# Binding a DUF6194 protein with an antibody Fv

The target is a DUF6194 domain-containing protein: MTIAEIITMLQELDGTLVWRPGPGDGSPEIAWGDVFCYYAPDQVVPATGQPFATIVVKDYPGDDRSRLDRPDTFRVNVAAGRQEFIDRLGRQPRDAEPPGTDPSRSDTVMAHPVYGELGWLAVVNPGRRTEADVRALIRKAHSSARNRWQRRTVPRH

The starting binder is an antibody Fv: VH: EVQLVQSGAEVKKPGESLKISCKGSGYTFTDYSVGWVRQMPGKGLEWMGMILAQVDYKYYSEKFKVQVTISADKSISTAYLQWSSLKASDTAMYYCARLTKGQTQEFDYWGQGTLVTVSS VL: DIVMTQTPLSLSVTPGQPASISCRSSQSLLNLLDQLALHWYLQKPGQSPQLLIYEASKRASGVPDRFSGSGSGTDFTLKISRVEAEDVGVYYCMQRWDDPATFGQGTKVEIK

This is the structural model for those sequences.
């Protein structure tokens, strides 16, 4: 899968905002060029909460084990939640990572190297093995984000 | 200069309604969320909720979502906190504060506080 | 909700001596844009809270350089290199990683 294909899929989901941070929007420079996807039907970057999916194209301080600084390398990150994390990896999000885990491995559903303990999954350069998984994970994360948004934003007036 | 000016102290009886105000000046009011913070006598700070007037986006802490209503009138750059029926346990200092635009949303400016006293 | 735990809850300091306040969160406060959503406030006696430190280590405008913040993940520290009489009050850490925003219990700093 390409980044453009993933963005197109995200944009087709109801109420999503696909944000690409850049100069002048108050975002930190390290995030420029990455993609942050929210459930935000008003099309305003949410004041609170986290995206349900991201695409990162570079290593971050404290998040460099996927070795994203390699040519043509990116990672899709998905807020899968505790149950989906367990279903995919056969362990609790806060369990110790298996010995010999290589977060730089491509086309493999893995725990997010930093946010895995919060139920995030990640795929470096999704390909033939993981394309269907990435699509399913994104759709489920979108549904969960939509449900959370509906619970949070029911106004009293 | 950024300022948040709150309405004056209130003395009320249980069952009465109340609406207190927080007027922002020195900035574009609709660009920033306004949060409300409660401090009970001798206690710490509790976040109650917030509003972004630009899109009428409201968010409440679970603890407060049935107890208070947060609103704003963007034509006069004012946020409100209101109770339909006060209880003695609502006696507290109430602060409004502005949240920054960034993704870490610290409270960069605070109102002076409104003391609400509810007693029989 | 993210639980914020401060220690100590009370601190009595000789003027000119250092002070250190700890804040621990029930989860990491690093957000997906590599920012620490942890902030420190001081409430002086009879006053509104004021922002001291944002994003764990950045001083707010007008805050003296004797105040410094540090930490990562779940463990954060506010340090005052030399406590002055004007530093008396209650110090709160607060997270904005997610809603609801939550505060620590507060640390009361007094001069001996």
């Amino acid at each position: 899968m390409t980044i453009a294909e993933i963005i197109t899929m995200l944009q087709e989901l109801d109420g999503t905002l696909v944000w690409r941070p850049g100069p002048g929007d108050g975002s930190p420079e390290i995030a420029w060029g990455d993609v942050f996807c929210y459930y935000a039907p008003d099309q305003v970057v949410p004041a609170t909460g986290q995206p349900f999916a991201t695409i990162v194209v570079k290593d971050y301080p404290g998040d460099d084990r996927s070795r994203l600084d390699r040519p043509d390398t990116f990672r899709v990150n998905v807020a899968a939640g505790r149950q989906e994390f367990i279903d995919r990896l056969g362990r609790q999000p806060r369990d110790a990572e298996p010995p010999g885990t290589d977060p730089s491995r491509s086309d493999t559903v893995m725990a997010h190297p930093v946010y895995g303990e919060l139920g995030w999954l990640a795929v470096v350069n999704p390909g033939r093995r993981t394309e269907a998984d990435v699509r399913a994970l994104i759709r489920k994360a979108h549904s969960s984000a939509r449900n959370r948004w509906q619970r949070r934003t029911v106004p009293r007036h | 200069e950024v300022q948040l000016v709150q309405s004056g102290a209130e003395v009320k009886k249980p069952g009465e309604s109340l609406k207190i105000s927080c007027k922002g000046s020195g900035y574009t009011f609709t660009d920033y969320s306004v949060g409300w913070v409660r401090q009970m006598p001798g206690k710490g700070l509790e976040w109650m909720g917030m509003i972004l007037a630009q899109v009428d986006y409201k968010y409440y802490s679970e603890k407060f979502k049935v107890q208070v209503t947060i609103s704003a009138d963007k034509s006069i750059s004012t946020a409100y906190l209101q109770w339909s029926s006060l209880k003695a346990s609502d006696t507290a200092m109430y602060y409004c504060a502005r949240l920054t635009k960034g993704q870490t949303q610290e409270f960069d400016y605070w109102g002076q506080g409104t003391l609400v006293t509810v007693s029989s | 909700d993210i639980v914020m735990t401060q220690t100590p809850l009370s601190l009595s300091v000789t003027p000119g001596q250092p002070a250190s306040i700890s804040c621990r969160s029930s989860q990491s406060l690093l957000n997906l844009l590599d920012q620490l959503a942890l902030h420190w406030y001081l409430q002086k006696p009879g006053q509104s809270p004021q922002l001291l430190i944002y994003e764990a280590s950045k001083r707010a405008s007008g805050v003296p350089d004797r105040f410094s913040g540090s930490g990562s993940g779940t463990d954060f520290t506010l340090k005052i290199s030399r406590v002055e009489a004007e530093d008396v009050g209650v110090y709160y850490c607060m997270q904005r990683w997610d809603d609801p925003a939550t505060f620590g219990q507060g640390t009361k700093v007094e001069i001996k």

The site combines a target loop running through D42, T48 and Q50, a patch rich in hydrophobic residues (W19, F36, Y115, L118, W120), a loop bearing Y60 and D63, and a basic C-terminal stretch around R152.

Binder residues are marked VH or VL and numbered sequentially along each chain; unmarked residues belong to the target. Each variant is built on the best design so far, called the reference, and compared with it. All structures and effects are computed, and none is confirmed by experiment.

## 1. VL W97L

VL W97, in CDR-L3, lies against Q50 and L118 and makes a backbone hydrogen bond to Q50. What, in brief, does VL W97L do to binding?

Prediction: It is expected to erode binding severely. The complex has no reliable modelled arrangement, perhaps because leucine cannot cover the surface that the broad indole ring spans. The reference stands.

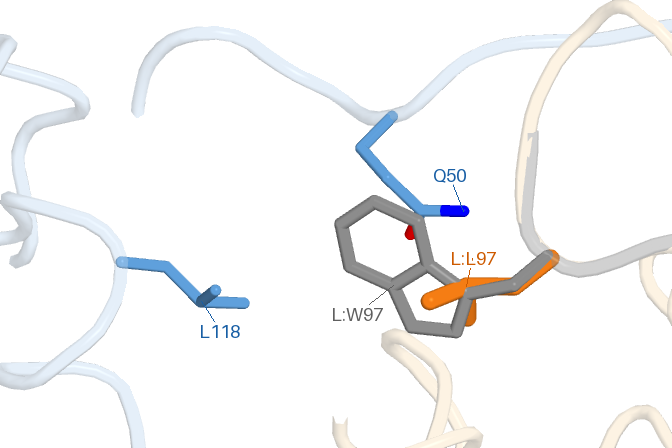
VL W97L overlaid on the reference pose, with the old side chain gray, the new one orange, and target Q50 and L118 blue. Throughout, dashed lines are the polar contacts of just the one model drawn; a bond that most other predictions lack is treated as absent in the text.

## 2. VH Y59R

VH Y59, in CDR-H2, rests against R152. Could VH Y59R weaken the interaction?

Prediction: Yes, it likely weakens it greatly, and the reference is unchanged. The Fv cannot be placed with confidence. In this background, a positive charge beside R152 may cost more than it returns.

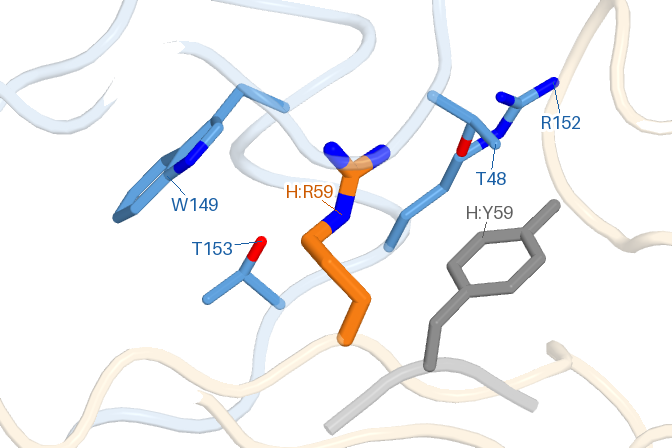
VH Y59R with target T48, W149, R152 and T153.

## 3. VL Q27Y

VL Q27, in CDR-L1, contacts L118. Does VL Q27Y favour or disfavour binding?

Prediction: It strongly disfavours modelled binding and is dropped. No dependable pose emerges. Tyrosine can suit a leucine neighbour, so the contact does not explain the loss, though the ring may be too bulky here.

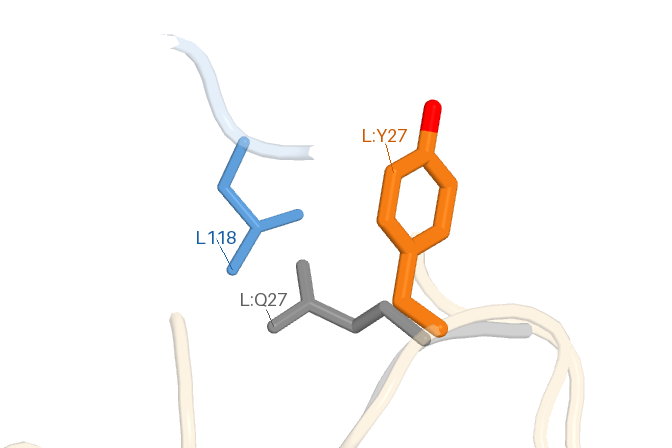
VL Q27Y with target L118.

## 4. VL D34G

VL D34, in CDR-L1, sits against Y60. Is VL D34G bad news for binding?

Prediction: It is neither good nor bad news for computed binding, so the reference stays. Glycine only grazes Y60, while VL D99 gains packing against R152. The aspartate side chain apparently contributes little.

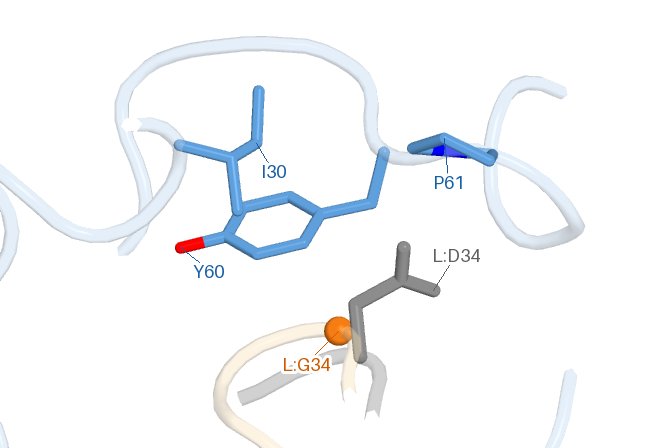
VL D34G with target I30, Y60 and P61.

## 5. VL D99K

VL D99, in CDR-L3, hydrogen-bonds to T48 and, through its backbone, to R152. How does VL D99K change affinity?

Prediction: It probably lowers it sharply and is not kept. The binding mode becomes uncertain. Lysine plausibly disrupts the bond to T48 and brings positive charge to an already basic surface.

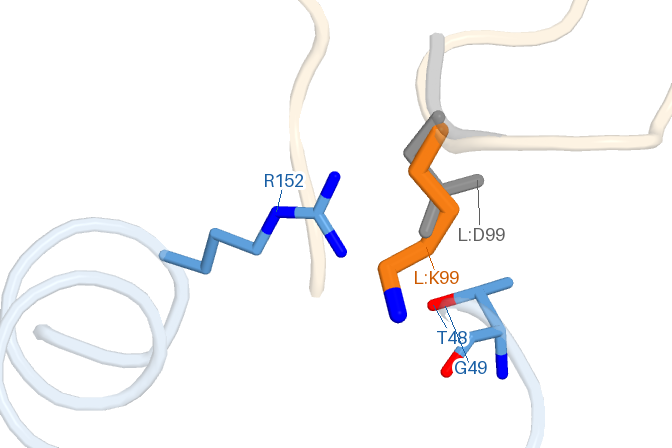
VL D99K overlaid on the reference pose, with target T48, G49 and R152.

## 6. VL D98I

VL D98, also in CDR-L3, forms salt bridges with R148 and R152. How does VL D98I change binding?

Prediction: It should erode binding badly, and the aspartate stays. No convincing complex is found. Isoleucine cannot pair with either arginine, which likely accounts for the loss.

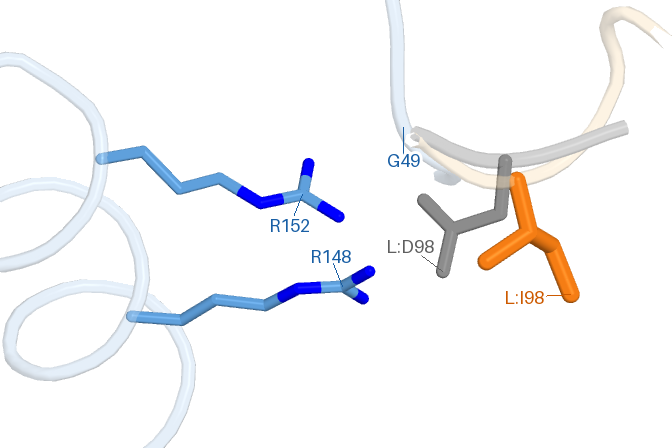
VL D98I overlaid on the reference pose, with target G49, R148 and R152.

## 7. VL R96F

VL R96, in CDR-L3, only brushes A47 and T48. Could VL R96F weaken the interaction?

Prediction: Unlikely; it should strengthen it, and this variant becomes the reference. Phenylalanine packs against T48, VL D99 gains a salt bridge with R148, and VH Y57 trades contact with T153 for D42. A neutral ring may suit this uncharged part of the loop better, and removing the arginine may free nearby VL D99 to engage the target.

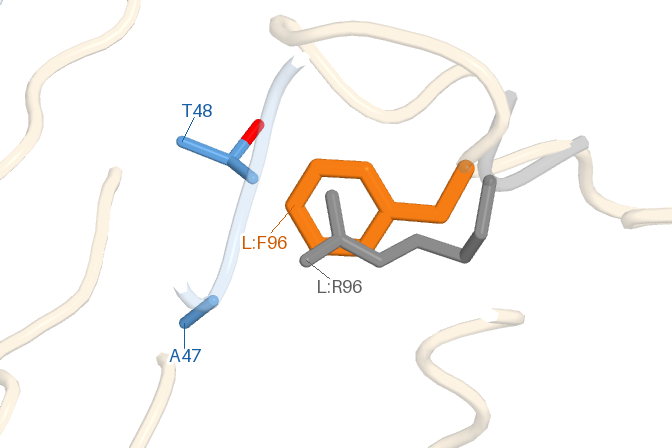
VL R96F with target A47 and T48.

## 8. VL N31D

VL N31, in CDR-L1, makes a backbone hydrogen bond to Y115. Is VL N31D favourable or unfavourable for binding?

Prediction: It is computed to be highly unfavourable and is set aside. The Fv has no well-defined placement. A backbone contact does not explain this sensitivity; the added charge might disturb the loop's shape.

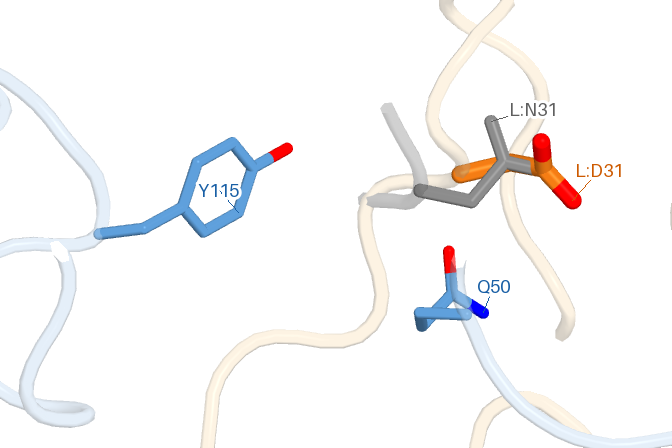
VL N31D overlaid on the reference pose, with target Q50 and Y115.

## 9. VH Y57R

VH Y57, in CDR-H2, touches D42, W149 and P155. Would VH Y57R be bad news for binding?

Prediction: No, it is very good news, with a large expected gain, and this is the new reference. Arginine forms a salt bridge with D42, hydrogen-bonds to the backbone of V44 and V45, and lies against V44. VH V55 also gains contact with V44, while VH Y60 loses V154. An acid beside available backbone carbonyls seems well matched to a guanidinium group.

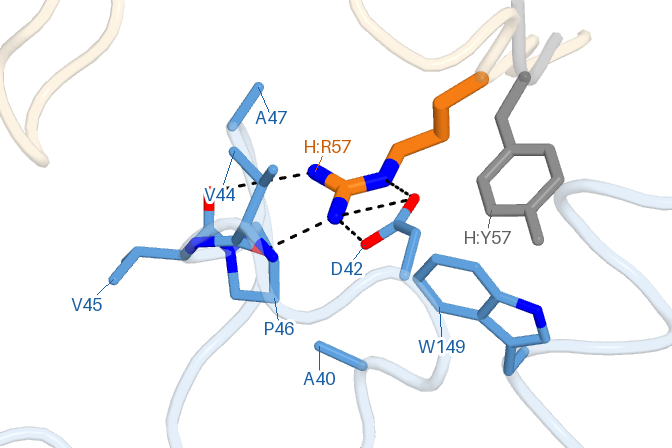
VH Y57R with target D42, V44, V45 and W149.

## 10. VL L33Y/Q35K

In CDR-L1, VL L33 nestles among W19, P28, A31 and F36, and VL Q35 touches P28. How does VL L33Y/Q35K change affinity?

Prediction: It probably lowers it greatly, and neither mutation is kept. No trustworthy pose remains. Tyrosine may overfill the hydrophobic pocket, but its effect cannot be separated from that of the lysine.

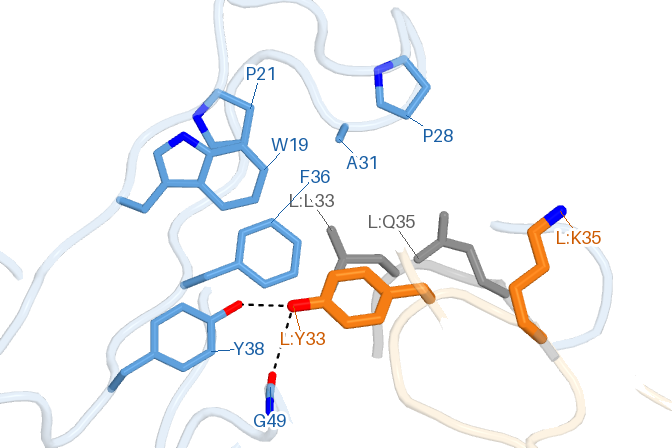
VL L33Y/Q35K with target W19, P28, A31 and F36.

## 11. VH Y59R/VL D34R

VH Y59 now rests against T48 and T153, and VL D34 against Y60. Could VH Y59R/VL D34R weaken the interaction?

Prediction: Unlikely; the pair should strengthen it, and both mutations enter the reference. VH R59 hydrogen-bonds to T48 and contacts T48 and R152, despite sharing the latter's charge. VL R34 lies along I30, Y60 and D63 and forms a salt bridge with D63, although positive R75 is close. Elsewhere, VH R57 and VH Q103 reach P46 and VH Y60 reaches P155, while VH Q105 loses its hold on A47 and VL F96 on T48.

The new polar bonds plausibly outweigh the repulsions. VH Y59R alone fares poorly in variant 2, but both its background and its partner mutation are new here, so neither arginine can take sole credit.

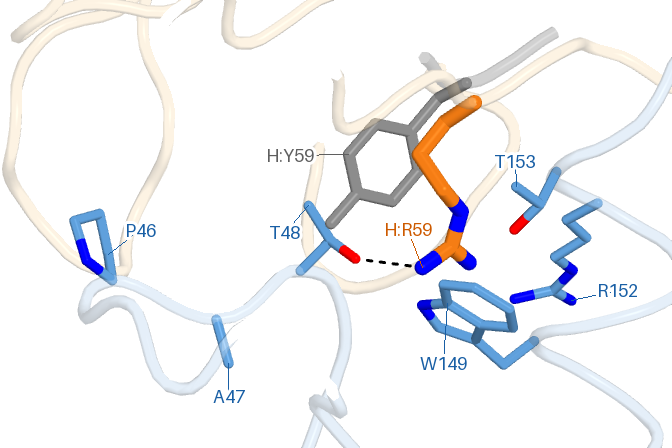
VH Y59R with target T48, W149, R152 and T153.

## 12. VL S28D/D98S

VL S28, in CDR-L1, has marginal contact with E117, and VL D98 forms a salt bridge with R152. Does VL S28D/D98S favour or disfavour binding?

Prediction: It disfavours modelled binding, so the reference holds. Neither new residue keeps a stable target contact. Loss of the salt bridge is a likely cause, consistent with variant 6, though an acid near E117 may also hurt.

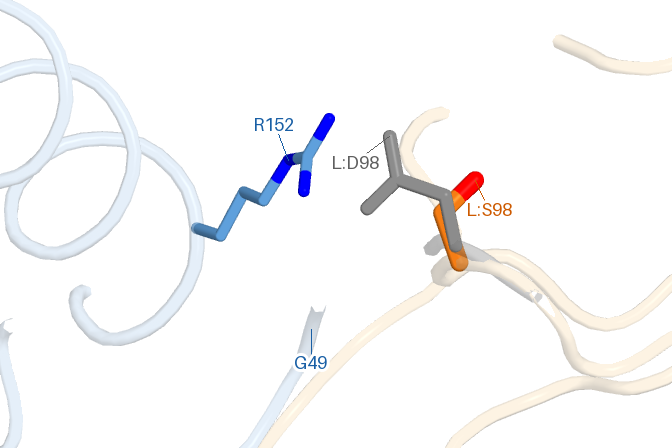
VL D98S with target G49 and R152.

## 13. VH V34I

VH V34, in CDR-H1, has no consistent contact with the target. Is VH V34I bad news for binding?

Prediction: No, nor is it good; binding should stay similar, and valine is retained. Isoleucine also stays off the target, so the extra carbon seems to matter little.

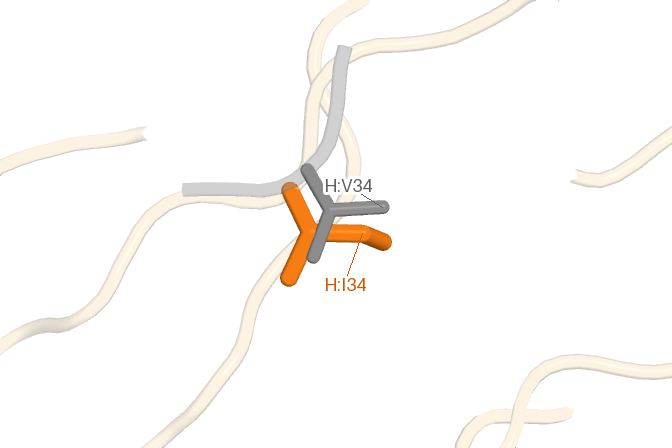
VH V34I, with no target residue near enough to draw.

## 14. VH Q105G

VH Q105, in CDR-H3, now only skims T48 and G49. How does VH Q105G change affinity?

Prediction: It probably raises it, and the variant becomes the reference. Glycine itself scarcely meets A47 and T48. Elsewhere, VH R57 gains packing with W149, and VL R34 both contacts and hydrogen-bonds to Y115. VH R57 and VH Q103 release P46, and VL L32 releases F36. The benefit looks indirect: removing the side chain may let the Fv settle differently.

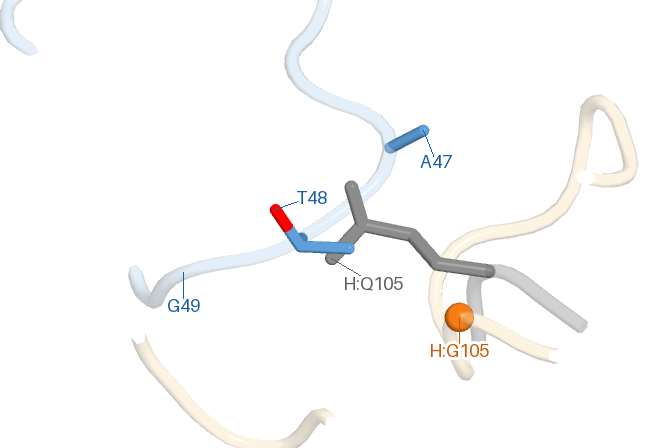
VH Q105G with target A47, T48 and G49.

## 15. VL L32P/R34G

In CDR-L1, VL L32 contacts Q50, P51, T54, Y115 and W120, with a backbone hydrogen bond to Q50. VL R34 touches I30 and Y60, pairs with D63 and hydrogen-bonds to Y115. Briefly, what does VL L32P/R34G do to binding?

Prediction: It is expected to erode binding severely and is not carried forward. The pose shifts: proline lies against W19 and F36 with a backbone hydrogen bond to Y38, and glycine makes no lasting contact. VH R57 leaves W149, and the backbone bonds from VH Y60 to R152 and from VL W97 to G49 disappear. Proline may reshape the loop while glycine removes its link to D63, but their shares are unresolved.

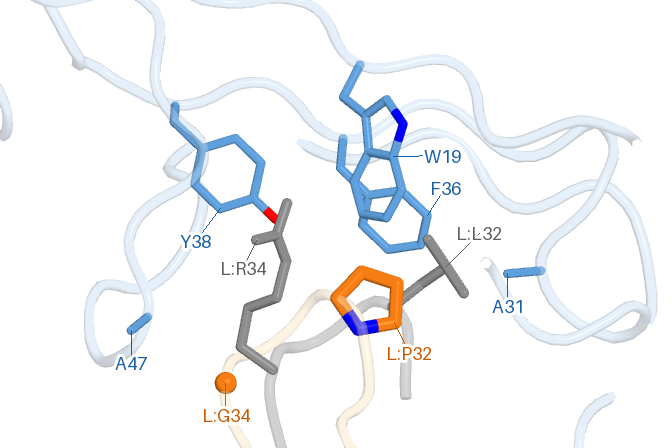
VL L32P/R34G, with the old binder overlaid on the new pose beside target W19, A31, F36, Y38 and A47.

## What the target wants

The best design is variant 14, carrying VH Y57R/Y59R/Q105G and VL D34R/R96F. Its interface is modelled with confidence, and it is predicted to bind far better than the start.

Its sequence is: VH: EVQLVQSGAEVKKPGESLKISCKGSGYTFTDYSVGWVRQMPGKGLEWMGMILAQVDRKRYSEKFKVQVTISADKSISTAYLQWSSLKASDTAMYYCARLTKGQTGEFDYWGQGTLVTVSS VL: DIVMTQTPLSLSVTPGQPASISCRSSQSLLNLLRQLALHWYLQKPGQSPQLLIYEASKRASGVPDRFSGSGSGTDFTLKISRVEAEDVGVYYCMQFWDDPATFGQGTKVEIK

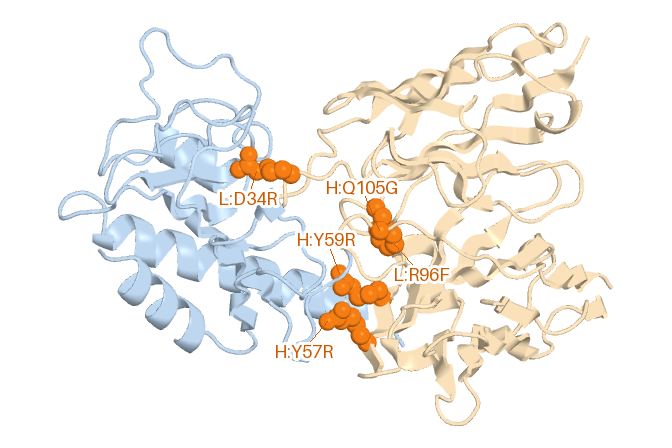
The whole final complex, with the target pale blue, the binder pale orange and side chains that differ from the start as orange spheres.

The predictions favour charges matched to each part of the site. Arginine at VH 57 suits D42 and the neighbouring backbone, giving the largest predicted gain. Aspartates at VL 98 and VL 99 suit the basic region around R152. Arginines at VL 34 and VH 59, reaching D63 and T48, are favoured as a pair once VL F96 and VH R57 are present.

For packing, they favour tryptophan at VL 97 against Q50 and L118, phenylalanine at VL 96 beside T48, and the room left by glycine at VH 105. Leucines at VL 32 and VL 33 cover the aromatic patch, although each is varied only alongside another mutation.

They argue against removing or reversing the CDR-L3 negative charges, shrinking VL W97 to leucine, or introducing VH R59 alone into the starting design. CDR-L1 also calls for care: tyrosine at VL 27, aspartate at VL 31, VL L33Y/Q35K and VL L32P/R34G all bring large predicted losses.